Target, a bacterial tetratricopeptide repeat protein: MGMRSMFSALVLAALLVPAPARAEPRDDARAQVEFGILMAQKGLWKEALYRWERAVQIDPTYAAAYNNLAVAYEHAGAFGKARQAYERALELEPTNVQIEQNYDLFREINDRAHSSSTR

Starting minibinder: SLVEEKIEEIREILSKNPELSEEDQEKIQEKIKEIIKVRMPDKSEEERDEILEKILEYLDDSPSEGEEPADIILLIIEYLKLNN

Backbone model:
């Protein structure tokens, strides 16, 4: 009776201690982003795309993952998807100068190509 | 923008001389350094030089050996756009 009662109090105290924070989704998503960057630097853009798609599934608030996803879509010529990914990245970090510059470069290239097509 | 201006200057060098002289290569590297400085102003000069070296390795290792100016510029842009 006393040993069981003492174990019950220890178990209850352990349950009152906050569980350690789960691994933040950002850390797992960052690992996918970093691996995707290594793959893209080796010219493995399909693998990089898969990794950055995984990253946004893990952490939908990770602007860098959406930025890199947009770069992969732009590389593949999927300009509609690239625009959506850039816009999502800027929605998450509106003052990120690098992402803003990337989107501006994308629009210049896409608008210039589109204008040439219609002429 | 200043980045777009430097990219266009690289394009001109690549278009005029299909065989790049050592002087042209140095000009291109200096323009890449300027792009890095604009995009990464918080990095030290040593850190920016390391980034330049990585870009040059990326360009050397790329399977795109067509030497078309557009291909080379796209490689530089792709490397500079990635974020973590």

All structures and binding effects described here were computed, and none has been tested by experiment.

## Variant 1

The predicted consequence of the binder replacements S62->N and L82->F was greatly weakened binding. In the starting design, loop residue S62 had no lasting contact with the target, whereas L82, in the C-terminal tail, nestled against target I37, W52, N68 and V71. The variant could not be placed reliably, so neither replacement could be singled out. The starting design remained the incumbent.

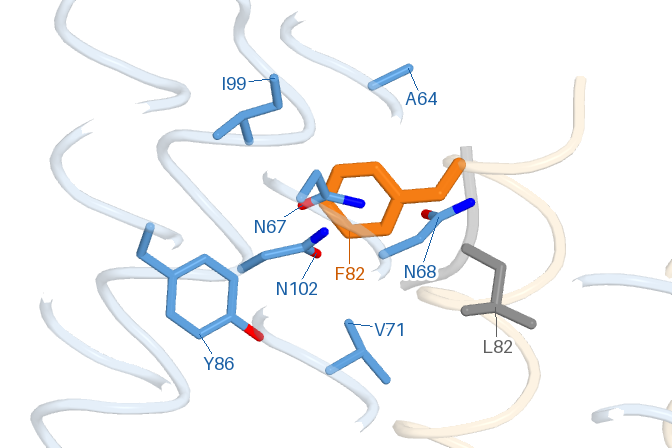
L82->F overlaid on the earlier pose near target N67, N68 and V71, with the old side chain gray, the new one orange and target residues blue. Each close-up shows one of several predicted models, with close polar atoms joined by dashes; the text goes by what most predictions agree on, which may be fewer bonds.

## Variant 2

The I7->L and M40->N variant was predicted to bind more strongly than the incumbent. In helix 1, I7 had grazed target L105, and L7 lost that contact. In a loop, M40 had only brushed target Q98, but N40 hydrogen-bonded to it. Pairing two amides plausibly helped, although the replacements were not tested separately. Both were carried forward.

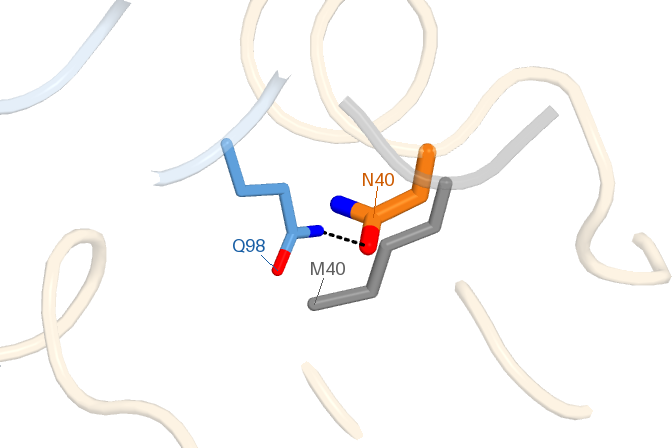
M40->N beside target Q98.

## Variant 3

With L74->I and N83->K applied, predicted binding was sharply reduced. Binder L74, in helix 4, had made no regular target contact. Tail residue N83 had rested on target A64 and hydrogen-bonded through its backbone to target N68. A charged lysine may have suited that spot poorly, or a branched isoleucine may have strained the helix, but no dependable pose emerged to decide the matter. Both were discarded.

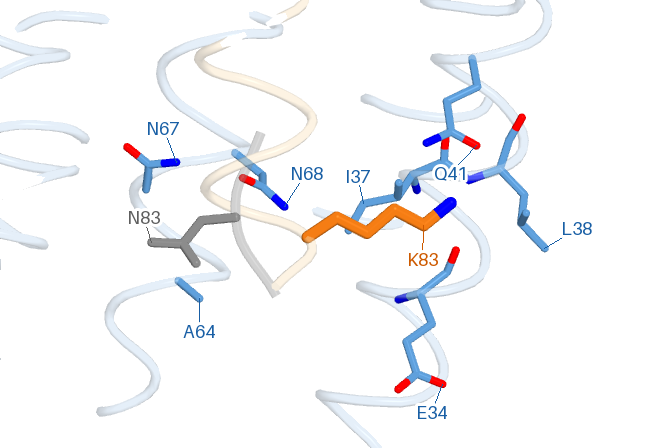
N83->K overlaid on the earlier pose near target I37, A64, N67 and N68.

## Variant 4

When L74->M was modeled, the complex was stabilized. Neither leucine nor methionine at this helix 4 position touched the target consistently, so the contacts did not explain the gain. Flexible methionine may simply have fitted its surroundings better. This variant became the incumbent.

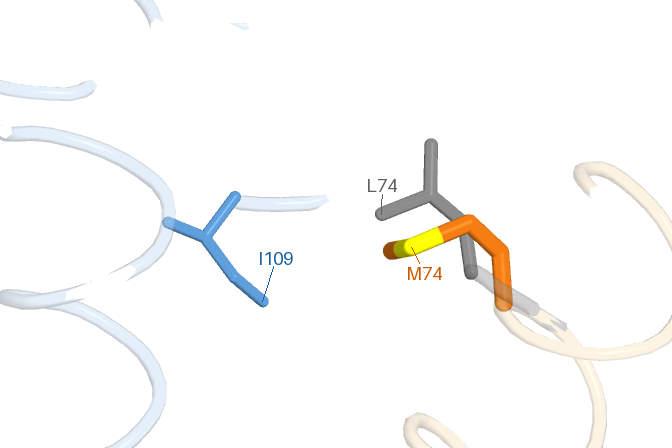
L74->M near target I109.

## Variant 5

With Y58->F and L82->F, the binder was predicted to hold the target far less firmly. In helix 3, Y58 had leaned on target Q41, while L82 had lain against target W52, N68 and V71. The pair removed a hydroxyl at one site and added bulk at the other, but the pose was too uncertain to show which mattered. Neither was kept.

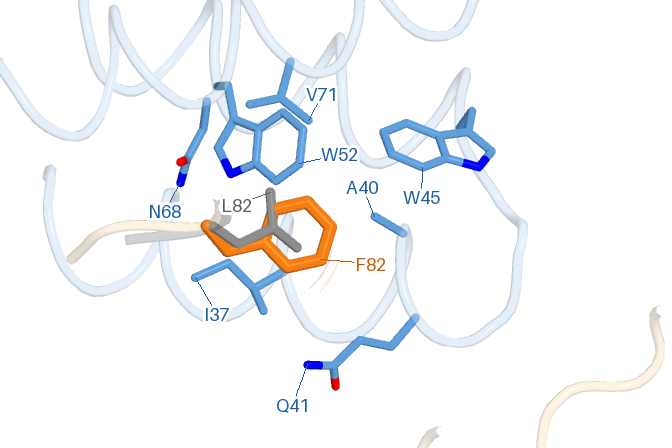
L82->F among target I37, W45, W52 and V71.

## Variant 6

The modeled consequence of E4->L and L82->F was essentially preserved binding. In helix 1, E4 had sat near the like charge of target E108, whereas L4 lay against target L105, E108 and R112. F82 kept target W52 and V71, gave up N68, and reached I37, A40 and W45. Binder N83 also gained contact with target N67.

The largely hydrophobic pocket could therefore accommodate phenylalanine, at least alongside L4, so size alone could not explain the earlier results with F82. The incumbent stayed.

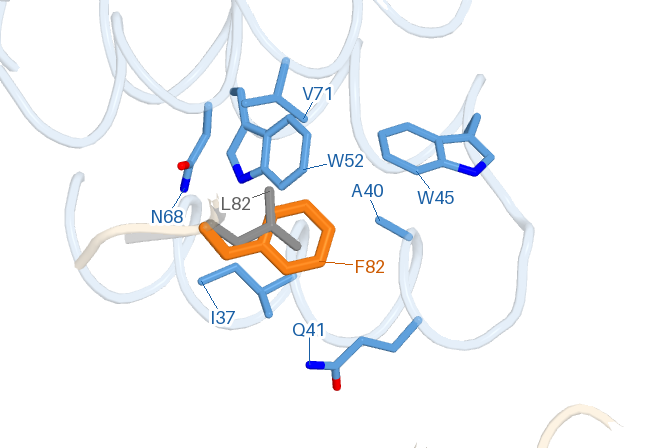
L82->F beside target I37, A40, W45, W52 and V71.

## Variant 7

For the S15->E and I77->P variant, computed binding was much weaker than the incumbent's. S15, in helix 1, had no persistent target contact, and I77, in helix 4, had just reached target I109. The variant had no trustworthy pose. Proline lacks a backbone amide hydrogen and may have distorted the helix bearing interface residues E78 and K81, though its effect was not isolated. Both replacements were dropped.

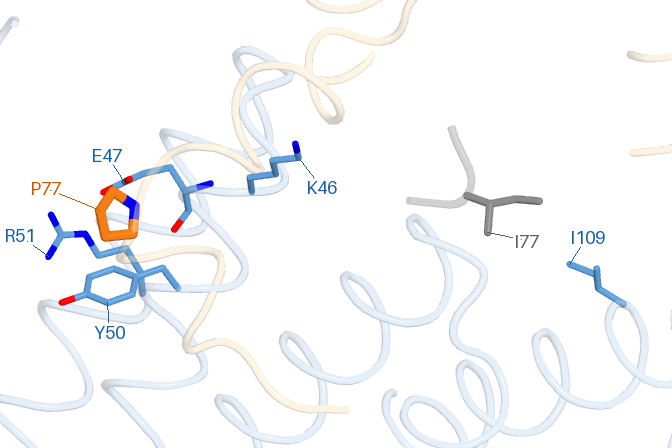
I77->P overlaid on the earlier pose near target K46, E47, Y50 and R51.

## Variant 8

With E4->L and Y58->F applied, predicted binding was roughly maintained. L4 again exchanged the close approach of two negative charges for packing, this time against target L105, E108 and I109. F58 lay on target Q41 as tyrosine had, suggesting that the ring sufficed for that contact. Relieving an apparent repulsion had now twice brought no net benefit, each time with a second replacement present. The incumbent was retained.

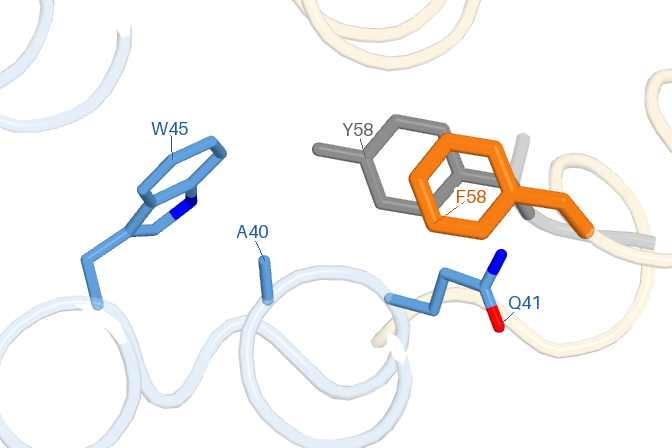
Y58->F beside target A40, Q41 and W45.

## Variant 9

When E78->D was modeled, the complex was strongly destabilized. From helix 4, E78 had lain against target W45 and H75 and hydrogen-bonded to H75. D78 kept the hydrogen bond and the W45 contact but lost the packing against H75. Since the charge was unchanged, the shorter side chain probably fitted these two rings less well. Glutamate was kept.

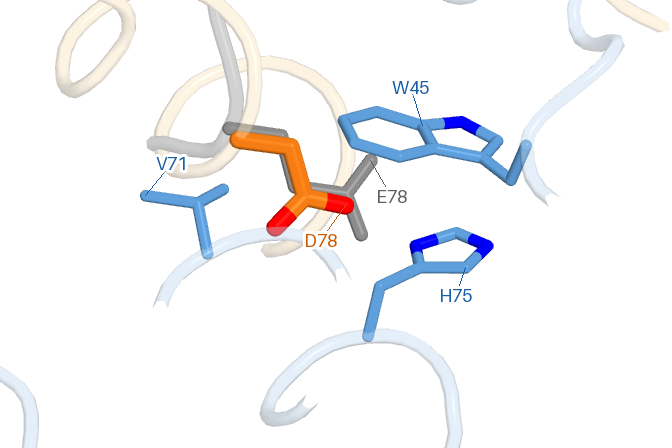
D78, from E78->D, beside target W45, V71 and H75.

## Variant 10

With D24->E, the binder was expected to hold the target much less firmly. Neither acid at this helix 2 position engaged the target steadily, and the contacts offered no explanation. Even a conservative replacement away from the interface could thus be costly in the model. It was not adopted.

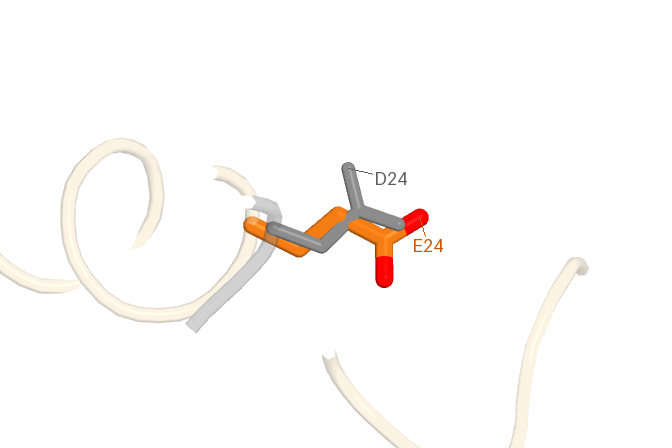
D24->E, with no target residue close enough to be drawn.

## Variant 11

The predicted consequence of I77->V and Y79->E, both in helix 4, was severely weakened binding. I77 had made only glancing contact with target I109, but Y79 had both covered target Q41 and hydrogen-bonded to it. Exchanging that ring for a carboxylate seemed the likelier cause, although the unresolved pose and paired replacements left this uncertain. The incumbent was unchanged.

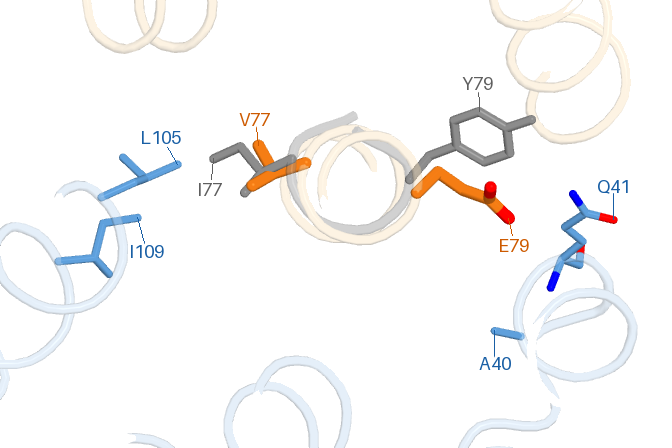
Y79->E and I77->V near target A40, Q41, L105 and I109.

## Variant 12

The D61->N and S62->N variant was computed to bind more strongly than the incumbent. Neither original residue had a stable target contact. N61, at the end of helix 3, now hydrogen-bonded to the backbone of target Q41, and loop residue N62 lightly touched target Q41 and G43. Binder K54 gained packing and a backbone hydrogen bond with Q41, while binder K81 lost its hydrogen bond to target Y86.

Unlike aspartate, asparagine can donate a side-chain hydrogen bond to a backbone carbonyl, which may have contributed. The two replacements were carried forward together.

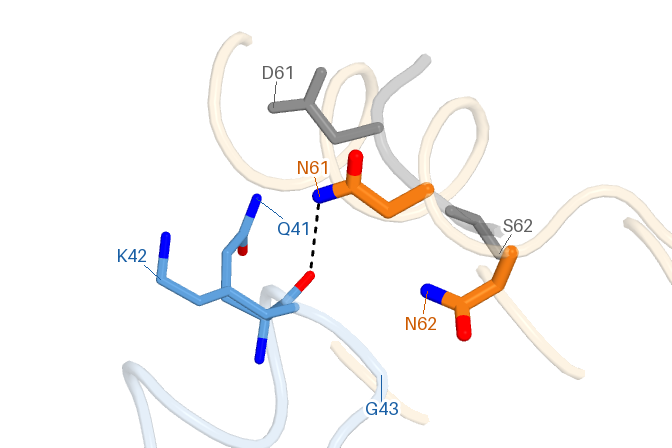
D61->N and S62->N beside target Q41, K42 and G43.

## Variant 13

With E57->Q and N83->L applied, modeled binding was enhanced. In helix 3, Q57 only skimmed target Q41, to which E57 had hydrogen-bonded. L83 retained asparagine's contact with target A64 and backbone bond to N68, and added packing against N67, Q98 and I99. Binder K54 stopped leaning on target Q41, and binder N84 on target I37.

Leucine's fuller fit in a partly nonpolar site plausibly outweighed these losses, though it was not tested alone. Both replacements entered the incumbent.

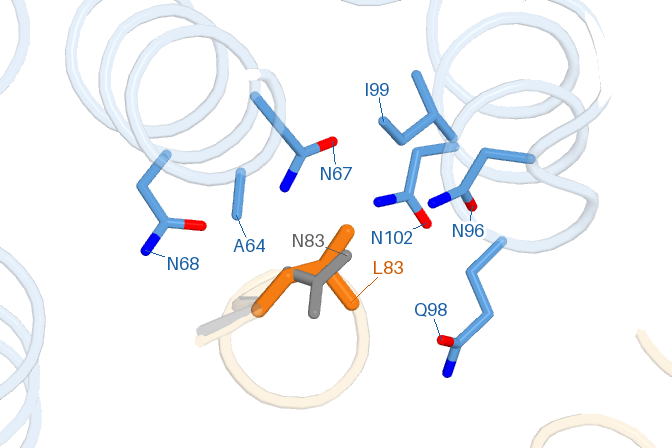
N83->L among target A64, N67, N68, Q98 and I99.

## Variant 14

When N62->Y was modeled, the complex was markedly destabilized. N62 had lightly touched target Q41, K42 and G43, whereas tyrosine found no consistent contact. Two other hydrogen bonds disappeared, from binder Y58 to target W45 and from binder N61 to the backbone of target Q41. The large ring may have shifted the loop and the adjoining helix. Asparagine stayed.

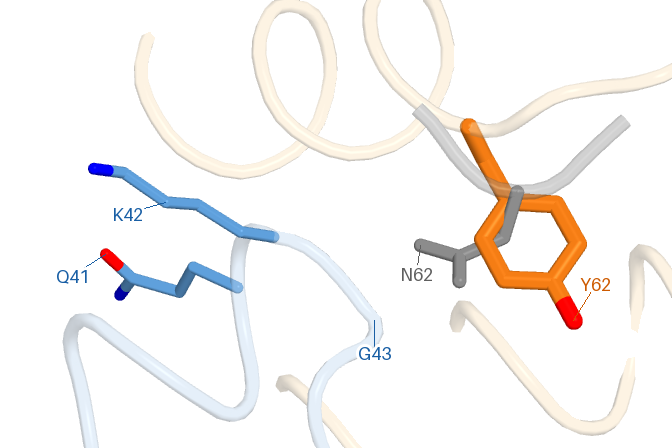
N62->Y near target Q41, K42 and G43.

## Variant 15

With E78->N and L83->Y, the binder was predicted to hold the target far less firmly. N78 touched target W45 and V71 but lost both the packing and the hydrogen bond with H75. Y83 preserved leucine's contacts and added a hydrogen bond to target N96. Binder N84 gained packing and a hydrogen bond with target E34, while binder L82 lost target I37.

Given the result with D78, losing H75 was a plausible cause, although Y83 could not be cleared. Both were rejected.

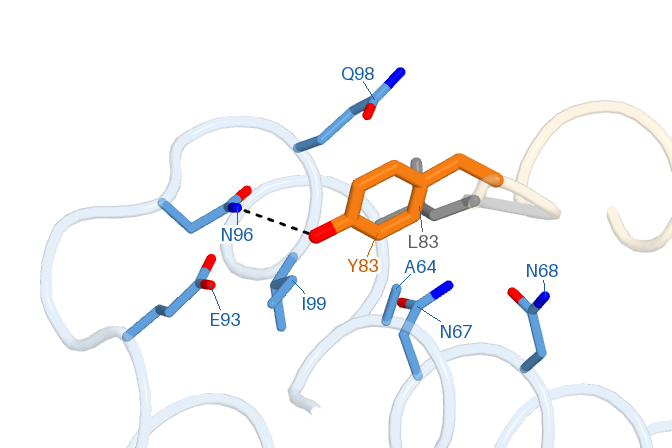
L83->Y among target A64, N67, N96, Q98 and I99.

## Variant 16

The computed consequence of N40->H and E78->R was greatly weakened binding. Loop residue N40 had only slight contact with target Q98 in this incumbent, and H40 hydrogen-bonded to it. R78 reproduced glutamate's contacts with target W45 and H75, including the hydrogen bond, but binder Y58 lost its bond to W45. Arginine's opposite charge or greater bulk may have mattered, though the contacts explained little of so large a drop. Neither replacement was kept.

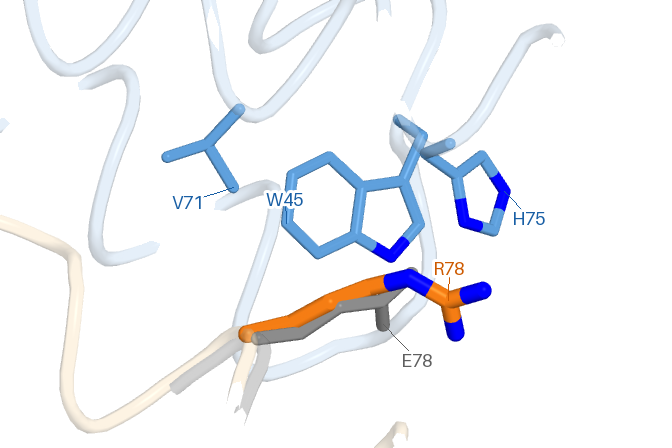
E78->R beside target W45, V71 and H75.

## Variant 17

For the L7->Y and N62->G variant, predicted binding fell far below the incumbent's. Both original residues had lain at the margin of the interface, L7 by target L105 and N62 by target Q41, K42 and G43. Tyrosine might have crowded helix 1, or glycine loosened the loop, but the model gave no credible pose for judging either idea. The incumbent stood.

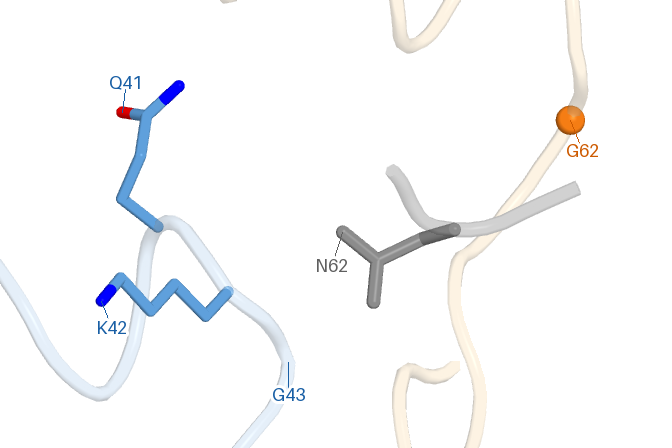
N62->G overlaid on the earlier pose near target Q41, K42 and G43.

## Variant 18

With E4->A and E78->K applied, expected binding was sharply reduced. A4 removed the negative charge near target E108 and scarcely reached that residue or L105. K78 still lay against target W45 and H75 and hydrogen-bonded to H75, yet the bonds from binder Y58 to target W45 and from binder N61 to the target Q41 backbone were lost. As with arginine, a positive residue here may have unsettled neighboring contacts, although A4 could also have contributed. Both were discarded.

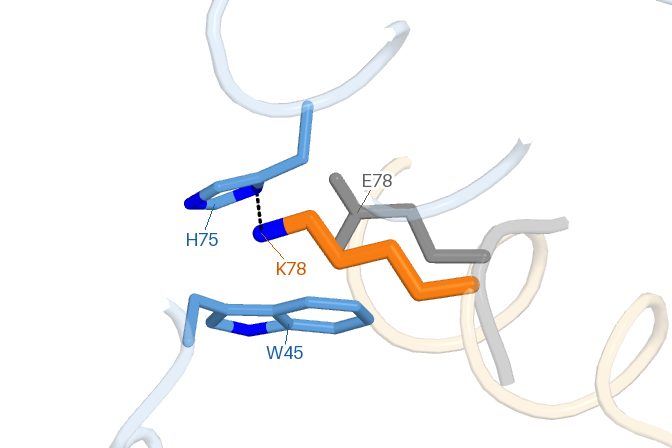
E78->K beside target W45 and H75.

## What the target wants

The best design was variant 13, which carried I7->L, M40->N, E57->Q, D61->N, S62->N, L74->M and N83->L. It had a confidently modeled interface and was predicted to bind far better than the starting design.

Final sequence: SLVEEKLEEIREILSKNPELSEEDQEKIQEKIKEIIKVRNPDKSEEERDEILEKILQYLDNNPSEGEEPADIIMLIIEYLKLLN

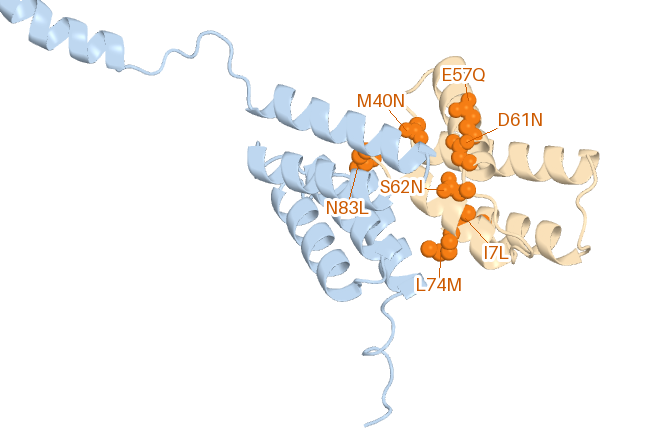
The final complex, with the target pale blue, the binder pale orange and side chains differing from the start as orange spheres.

The predictions favored a binder anchored by helix 4 and its tail. K81, which was never varied, formed a salt bridge with target E74, hydrogen-bonded to Y86, lay against V71, N102 and L105, and bonded through its backbone to N67 and N102. Leucine suited binder positions 82 and 83, the first against target I37, W52, N68 and V71, the second against A64, N67, Q98 and I99. Glutamate was preferred at position 78, facing target W45 and H75, and methionine at position 74, which in the final model reached target I109.

Around target Q41, the models favored aromatic rings and neutral hydrogen-bonding groups: binder Y58, Y79, N61 and N62, supported by the backbone of K54. Binder R39, also never varied, added hydrogen bonds to target Q101 and N102.

The predictions argued most clearly against shortening binder E78, putting tyrosine at position 62 or lengthening D24. Evidence from paired replacements also counseled against other residues at position 78, proline in helix 4, glutamate at 79 and lysine at 83, while removing the charge at position 4 showed no advantage.